The target is a transcriptional regulator of the Spx/MgsR family.

Target sequence: MIKVYGITTCGSVKKALSFFKAKVIPYSFVDLKTTQISEETLEEWLSKQPLLRLFNTKGTKFKTLNLSKELSDEAKKEWLLKEQLLFKRPIVECEDGALLVGFDEELYLRTFSS

Starting nanobody, numbered sequentially along the chain: QVQLVESGGGLVQPGGSLRLSCAASGFTHNLFALGWFRQDPGKEREFVAALRWSDGSTAYADSVKGRFTISRDNAKNTLYLQMNNPKPEDTAVYYCARSLLFSSGFNAERIRYWGQGTQVTVSS

In silico complex, binder last:
């Protein structure tokens, strides 16, 4: 089962969910506002994607927290564990174990059309 | 899955030396820290030293600075603790530990992966 992590008010998440619905691809949605991801889940994501790709410097939470774009890797990990709205969205766990970050229609077409 | 196996414990005389090893497996990235804690019976585990795997940065408890050296062999996924000039108060069970965080996050309450421990006894 494909898992989609995000929040429903995020434009990129809406695009990803619309893509799966239009293609009739089954998925489950994990709401980052109500479901705390585990440290083990973050470790698994880091095995598949670099930390820089997982950390959202463009979102509302980053701006309201007044964070620096020069945060160290240690600081980024600490922030993600305590404030998960700092994750880039959506994060998509594919059935084959791949991890997609953000919405990219061309990538989604290549990944889910076979 | 992460596994940590300590070895090298035993009896050592004050002023001697001993090297502990921690064979680590199950790594899928390098954004973690490995380190050493020690414990007397009936007490909480005490931080000794830690090493950030990505760049080799180290941290030491004040009680061991200048006497103990933490190091690694990247090719063997092995962490070491070189114990020089050990004192009777260094007698303890030594545990290898792993955390996602290095600096403020390398403390006993946040450790999710522990080895089984190896006894070090410094004769009085």
């Amino acid at each position: 089962m494909i898992k989609v992590y995000g929040i429903t008010t995020c434009g990129s998440v809406k695009k990803a969910l619309s893509f799966f619905k239009a293609k009739v691809i089954p998925y489950s949605f994990v709401d980052l506002k109500t479901t705390q991801i585990s440290e083990e889940t973050l470790e698994e994501w880091l095995s598949k994607q670099p930390l820089l790709r997982l950390f959202n410097t463009k979102g509302t939470k980053f701006k309201t927290l007044n964070l620096s774009k020069e945060l160290s890797d240690e600081a980024k990990k600490e922030w993600l564990l305590k404030e998960q709205l700092l994750f880039k969205r959506p994060i998509v766990e594919c059935e084959d174990g791949a991890l997609l970050v953000g919405f990219d229609e061309e990538l989604y077409l290549r990944t889910f059309s076979s | 899955q992460v596994q940590l196996v300590e070895s090298g414990g035993g009896l050592v005389q004050p002023g001697g030396s001993l090297r502990l090893s921690c064979a680590a497996s199950g790594f899928t990235h390098n954004l973690f820290a490995l380190g050493w804690f020690r414990q007397d019976p009936g007490k909480e585990r005490e931080f000794v030293a830690a090493l950030r795997w990505s760049d080799g940065s180290t941290a030491y408890a004040d009680s061991v600075k200048g006497r103990f050296t933490i190091s690694r062999d990247n090719a063997k996924n092995t962490l070491y603790l070189q114990m020089n000039n050990p004192k009777p108060e260094d007698t303890a069970v030594y545990y290898c530990a792993r955390s996602l965080l290095f600096s403020s996050g390398f403390n006993a309450e946040r450790i999710r992966y522990w080895g089984q421990g190896t006894q070090v006894t410094v004769s009085s």

All structures and binding effects described here are computed predictions, and none has been measured.

Is a variant with R52K and G105V going to bind the target worse than the starting design? The binder's R52, in CDR2, rests against target E74 and forms a salt bridge with it, while G105, in CDR3, only grazes target E78.

No, it is predicted to bind better, and it becomes the parent for further substitutions. K52 still lies against E74 without the salt bridge, and V105 makes no lasting contact. Binder L31 shifts from target L46 to D73, and the hydrogen bond to target E78 passes from binder S104 to S103. These contacts don't clearly explain the gain.

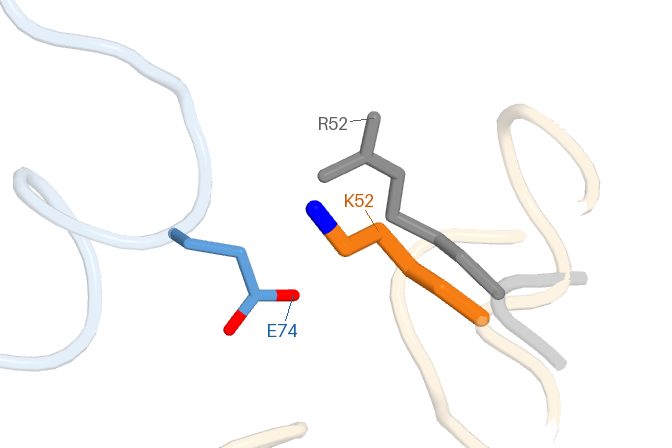
R52K beside target E74, with the old side chain in gray, the new one in orange and the target in blue. The close-ups each come from a single predicted structure, whose polar contacts are dashed; the text goes by what most predictions agree on, which may be fewer bonds.

How do L100V and F102K affect binding strength? In the parent's CDR3, L100 nestles against target L42, E43 and K77, with a backbone hydrogen bond to K77. The backbone of F102 bonds to target E74.

Predicted strength decreases sharply, so the parent stays. The variant has no reliable placement on the target. Valine may be too short to fill the leucine's space, though F102K could also contribute.

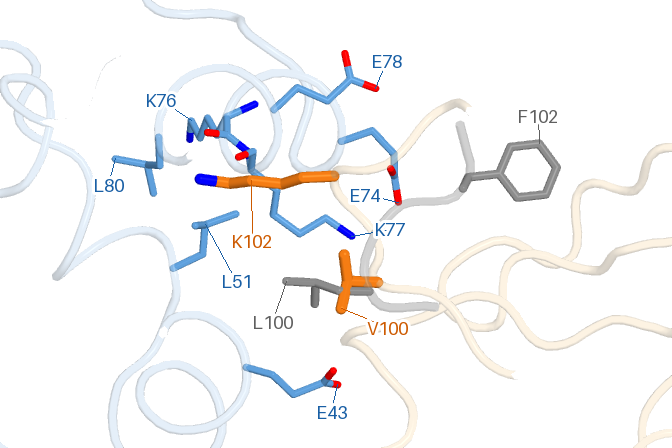
L100V and F102K laid onto the parent's pose, near target E43, E74 and K77.

If the budget covers only variants that improve binding, does H29N with D55E qualify? Binder H29, in CDR1, hydrogen-bonds to target E43 and leans on L46 and S47. D55, in CDR2, has no stable contact.

It qualifies: predicted binding goes up, and this is the new parent. N29 hydrogen-bonds to the backbone of target L46, while E55 has no steady partner. Binder L31 regains target L46, and the backbones of L100 and L101 bond to target E39. The smaller asparagine may let the loops settle more snugly, but its effect can't be separated from that of D55E.

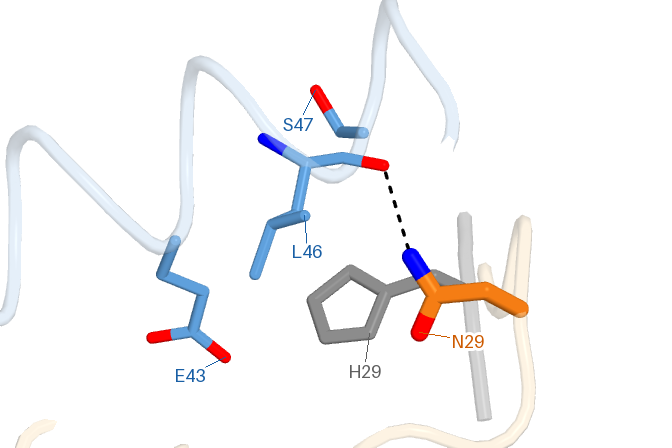
H29N with target E43, L46 and S47.

Up, down or flat: where does binding go after L100S and L101I? Binder L100 sits among target E39, L42, E43, L46 and K77, and L101 lies against target E39, K77 and E78. Both also form backbone hydrogen bonds.

Far down, in the prediction, and neither substitution is kept. No dependable bound arrangement emerges. Glutamate and lysine have hydrocarbon stems that a leucine can cover, and a small polar serine and a differently branched isoleucine probably cover them poorly.

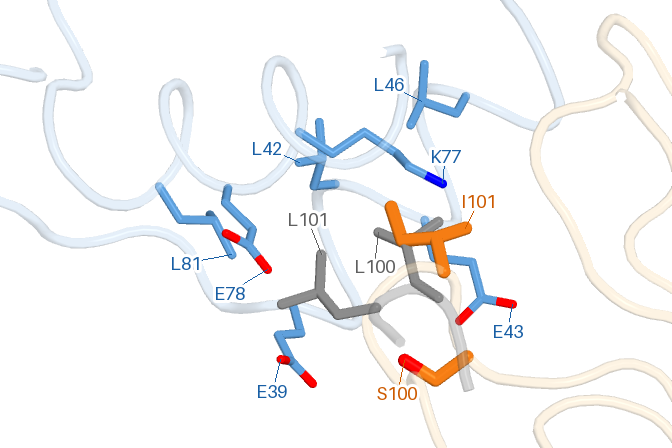
L100S and L101I among target E39, L42, E43, L46, K77 and E78.

What's the verdict on K52A, F102R and V105L? Binder K52 rests on target E74, the backbone of F102 bonds to that same glutamate, and V105 has no steady contact.

Favourable: computed binding improves, and all three pass into the parent. A52 and R102 keep those contacts, and L105 still has none. Binder S54 gains a hydrogen bond to target D73, and E55 gains bonds to target S72 and the backbone of D73. Alanine may give CDR2 room to approach, and arginine may suit the acidic surface, but no single substitution can be credited.

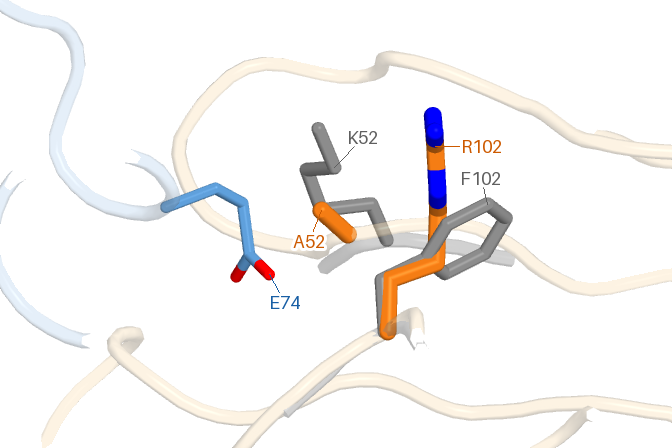
K52A and F102R beside target E74.

What do E55L and R112T mean for binding? Binder E55 hydrogen-bonds to target S72 and the backbone of D73 and E74, while R112, in CDR3, forms a salt bridge with target E40.

Greatly reduced binding is predicted, and the parent is retained. Neither new side chain holds on to the target. Binder S54 also loses target D73, and L31 loses target L51. A leucine side chain cannot accept hydrogen bonds and threonine has no charge, so both changes plausibly hurt.

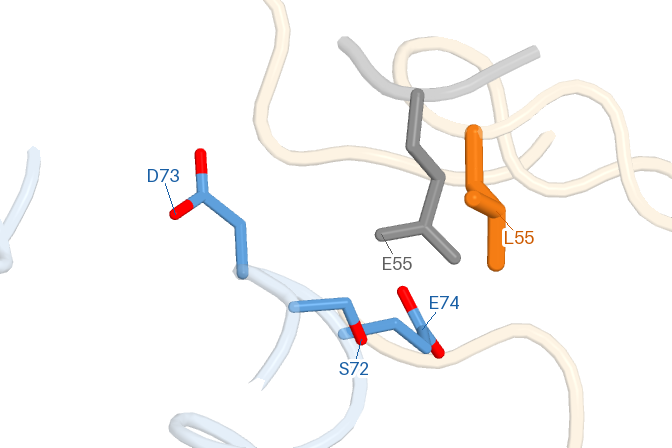
E55L with target S72, D73 and E74.

Will a variant carrying L101F, S103G and R112Y bind worse? In the parent, L101 lies against target E39, K77 and E78, S103 hydrogen-bonds to target E78, and R112 pairs with target E40.

Yes, it is predicted to bind far worse, and it is set aside. F101 reaches target L81 as well, but G103 and Y112 lose their partners, and the backbone of binder L100 lets go of target E39. The extra hydrophobic contact apparently doesn't repay the lost polar ones.

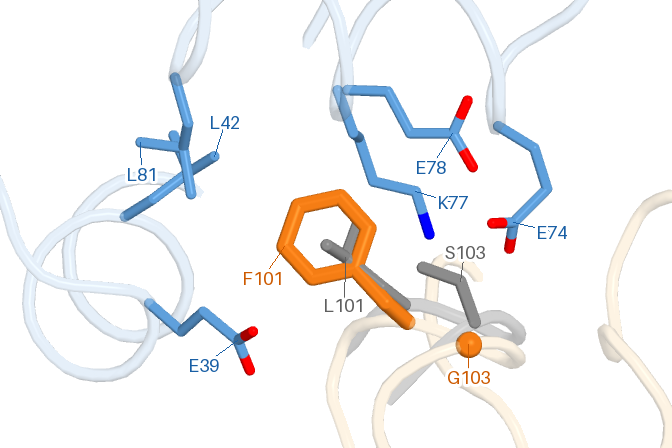
L101F and S103G near target E39, K77, E78 and L81.

What is the impact of N29H and E55D, which restore two starting residues? Binder N29 bonds to the backbone of target L46, and E55 to the target stretch from S72 to E74.

Modelled binding strength decreases, so N29 and E55 remain. H29 recovers its hydrogen bond to target E43, but D55 only brushes target S72, and binder S54 loses target D73. Aspartate is one carbon shorter than glutamate and probably can't reach as well. This agrees with the earlier gain from the opposite pair of substitutions.

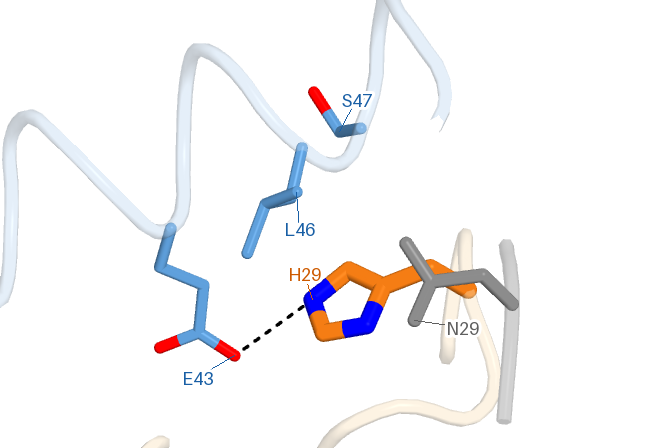
N29H with target E43, L46 and S47.

Does A52H with R98N earn a place when only improvements are worth making? Binder A52 touches target E74, and R98, in CDR3, forms a salt bridge with target E43.

It doesn't, because expected binding falls steeply. H52 adds hydrogen bonds to target E74 and K77, but N98 hardly reaches E43. The bonds from binder L100 to target E39 and from binder S103 to target E78 also disappear. The missing salt bridge, crowding by histidine, or both may outweigh the new bonds.

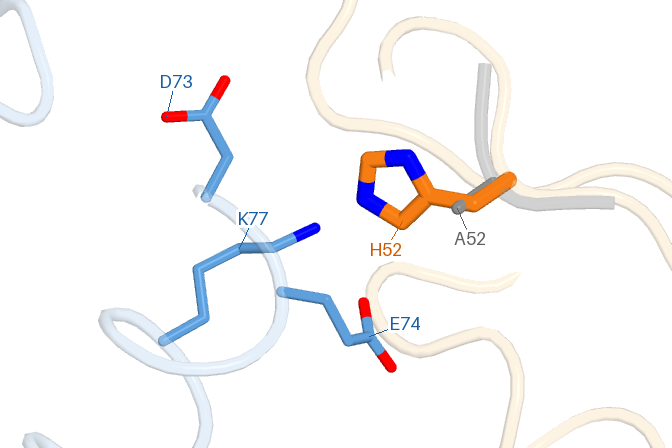
A52H with target D73, E74 and K77.

Does binding rise, fall or hold after L100N and R102T? Binder L100 fills the space beside target L42 and L46, and the backbone of R102 bonds to target E74.

It is predicted to fall a long way, leaving the parent in place. The variant finds no convincing position on the target. Asparagine is close to leucine in size but polar, which suggests that this spot needs hydrophobic character as well as bulk. Losing the charge of R102 may add to the cost.

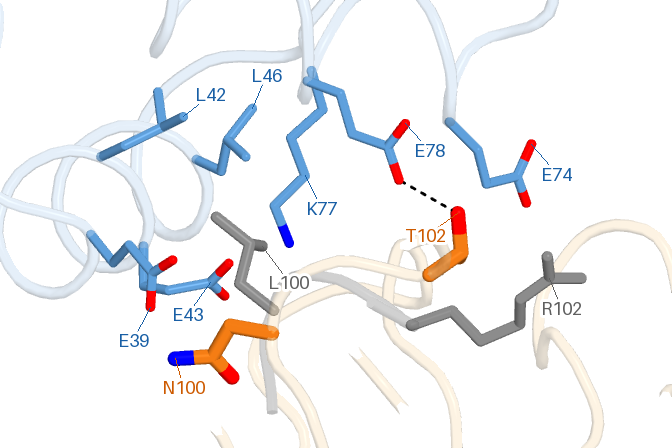
L100N and R102T near target L42, E43, L46, E74 and K77.

How should L100N be judged when paired with R112H? Here the substitutions replace that same leucine beside target L42 and L46, and the arginine that pairs with target E40.

Unfavourably: predicted binding is much weaker, and the variant is dropped. Its placement is too uncertain to read contacts from. Two poor results sharing L100N cast suspicion on that substitution, although each variant also gives up an arginine.

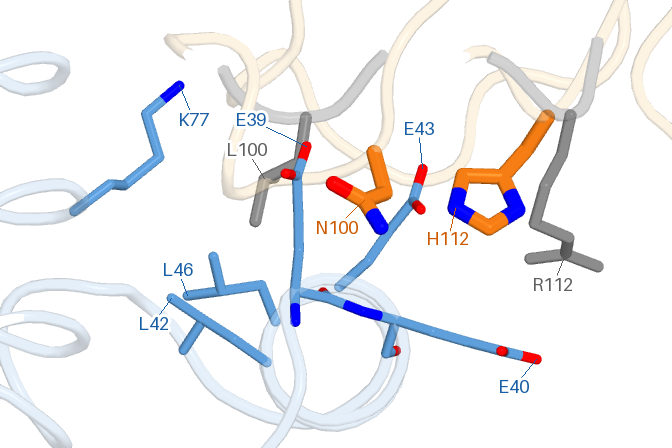
L100N and R112H laid onto the parent's pose, near target E40, L42, E43 and L46.

What is the binding consequence of R102T and R110Q? Binder R102 holds target E74 through its backbone, and R110, also in CDR3, forms a salt bridge with target E39.

Computed binding is much reduced, and the parent stands. T102 keeps the backbone bond and adds another hydrogen bond to E74, but Q110 has no lasting contact. Binder L31 and S54 lose target L51 and D73, respectively. Removing two positive charges opposite so many glutamates is a likely cause.

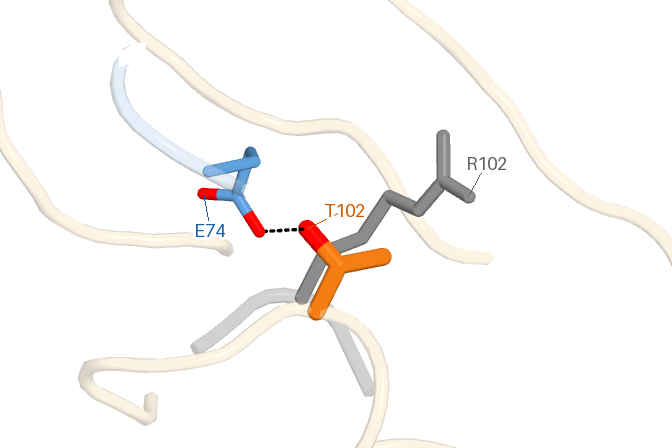
R102T beside target E74.

Is the combination of E55T, L100D and R112Y going to weaken binding? The parent's E55 bonds to target S72, D73 and E74, its L100 sits against target L42, L46 and their neighbours, and its R112 pairs with target E40.

Yes, severely, according to the prediction, and none is carried forward. No trustworthy complex emerges. Aspartate would put a negative charge in a hydrophobic spot flanked by target E39 and E43, while the other substitutions probably remove polar contacts.

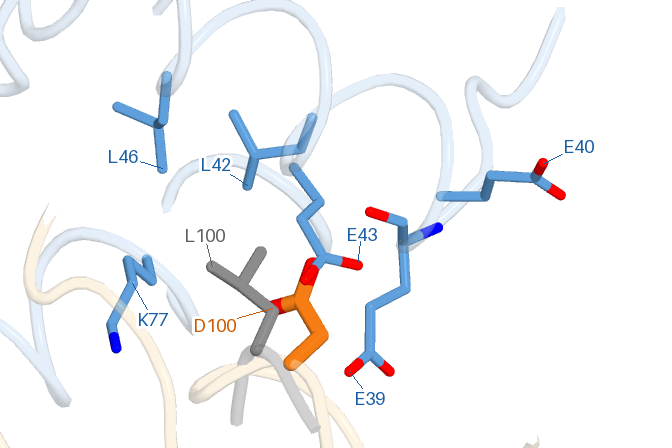
L100D laid onto the parent's pose, near target E39, L42, E43, L46 and K77.

What happens to binding strength with L31N and R102Y? Binder L31, in CDR1, lies against target L46, L51 and D73 and makes a backbone bond to K77. The backbone of R102 bonds to target E74.

Predicted strength decreases greatly, so the parent is unchanged. N31 only skims the leucine's partners, and binder L100 loses target L46. Y102 keeps the backbone bond and rests on E74, but binder E55 now sits close to the like charge of that glutamate. Hydrogen bonds are both gained and lost elsewhere. Uncovering the target's two leucines plausibly explains part of the decline.

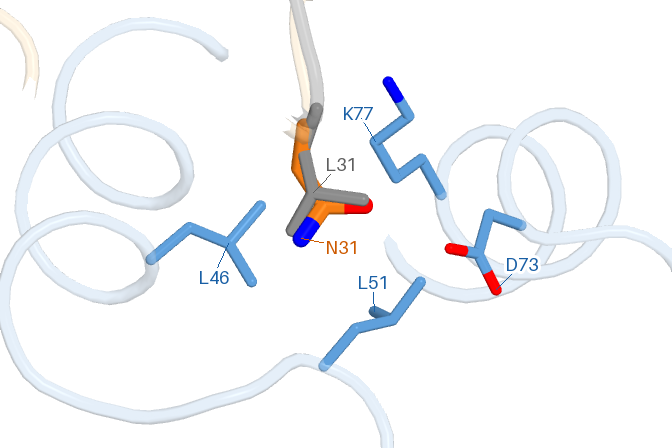
L31N with target L46, L51, D73 and K77.

Would E55H, R98K and L101N qualify for a budget reserved for stronger binders? Binder E55 bonds to target S72 through E74, R98 pairs with target E43, and L101 covers parts of target E39, K77 and E78.

They wouldn't, as modelled binding goes down sharply. With no reliable bound structure, the cause is uncertain. Lysine keeps the positive charge with less reach, histidine removes a carboxylate, and asparagine gives up hydrophobic surface, any of which could matter.

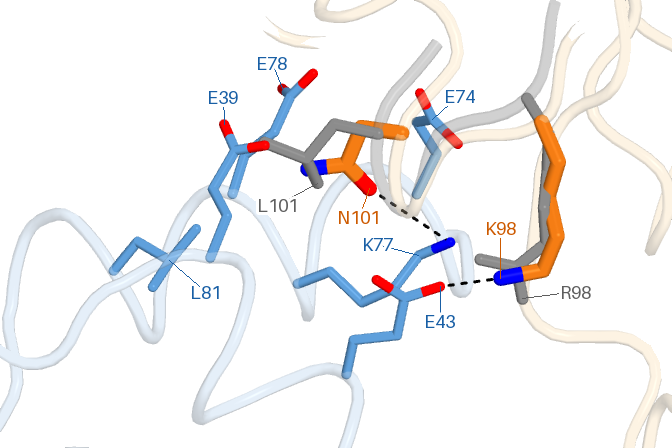
L101N and R98K near target E39, E43, K77 and E78.

Is binding up, down or flat after N29S, L101W and R112N? Binder N29 bonds to the backbone of target L46, L101 fits against target E39, K77 and E78, and R112 pairs with target E40.

Down, by a wide predicted margin, and the parent is kept. The variant can't be placed with confidence. Tryptophan may be too bulky for a site that seems to suit leucine's shape, although other substitutions accompany it, as they do isoleucine, phenylalanine and asparagine at this position.

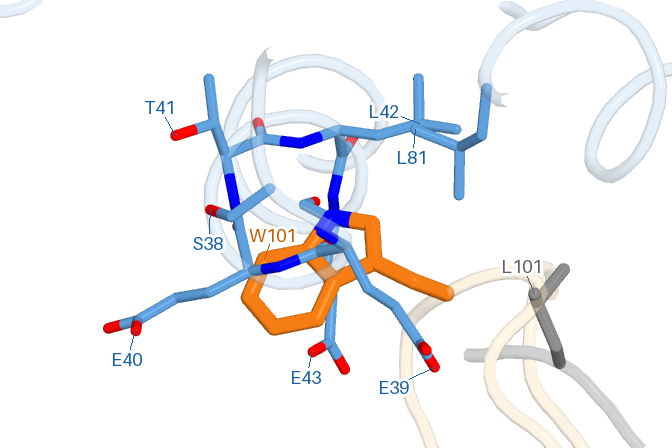
L101W laid onto the parent's pose, near target E39, L42, E43 and L81.

What's the verdict on L31M, R102F and Y113M? Binder L31 touches target L46, L51 and D73, the backbone of R102 bonds to target E74, and Y113 just grazes target E43.

Unfavourable, with far weaker binding predicted, so these are left out. M31 keeps L51 and D73 but loses L46, F102 keeps the backbone bond and leans on E74, and M113 has no steady contact. Binder S54 loses its bond to target D73, and L100 and L101 lose theirs to target E39. A poorer fit at position 31 and the lost charge at 102 may both contribute.

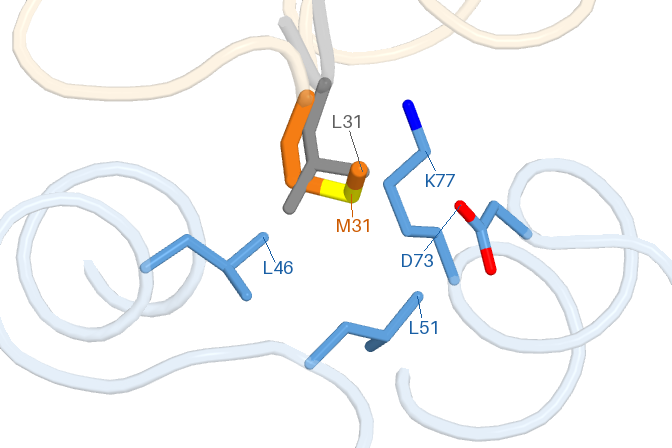
L31M with target L46, L51, D73 and K77.

The best design overall is therefore the parent formed by K52A, F102R and V105L. It differs from the start by H29N, R52A, D55E, F102R and G105L, and it is predicted to bind far better, with a confidently modelled interface.

Final sequence: QVQLVESGGGLVQPGGSLRLSCAASGFTNNLFALGWFRQDPGKEREFVAALAWSEGSTAYADSVKGRFTISRDNAKNTLYLQMNNPKPEDTAVYYCARSLLRSSLFNAERIRYWGQGTQVTVSS

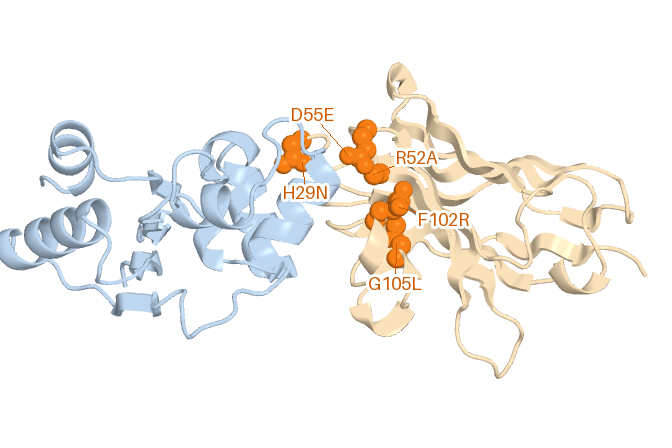
The final complex, with the target in pale blue, the binder in pale orange and the side chains that differ from the start as orange spheres.

Against this target, the predictions favour a hydrophobic centre with positive charge around it. Binder leucines at 31, 100 and 101 cover target L42, L46 and L51 and the stems of nearby charged residues. Binder R98, R110 and R112 pair with target E43, E39 and E40, respectively, and R102 may add general attraction while its backbone holds target E74.

At the edges, the favoured binder has a small residue at 52, a glutamate at 55 long enough to reach target S72 through E74, and an asparagine at 29 for the backbone of target L46. Its serines at 54, 103 and 104 supply further hydrogen bonds.

The predictions argue against shortening, enlarging or adding polarity to the three leucines, against removing the arginines, and against trading a salt bridge for a new contact elsewhere. Because every variant changes several residues together, these preferences for single positions remain inferences.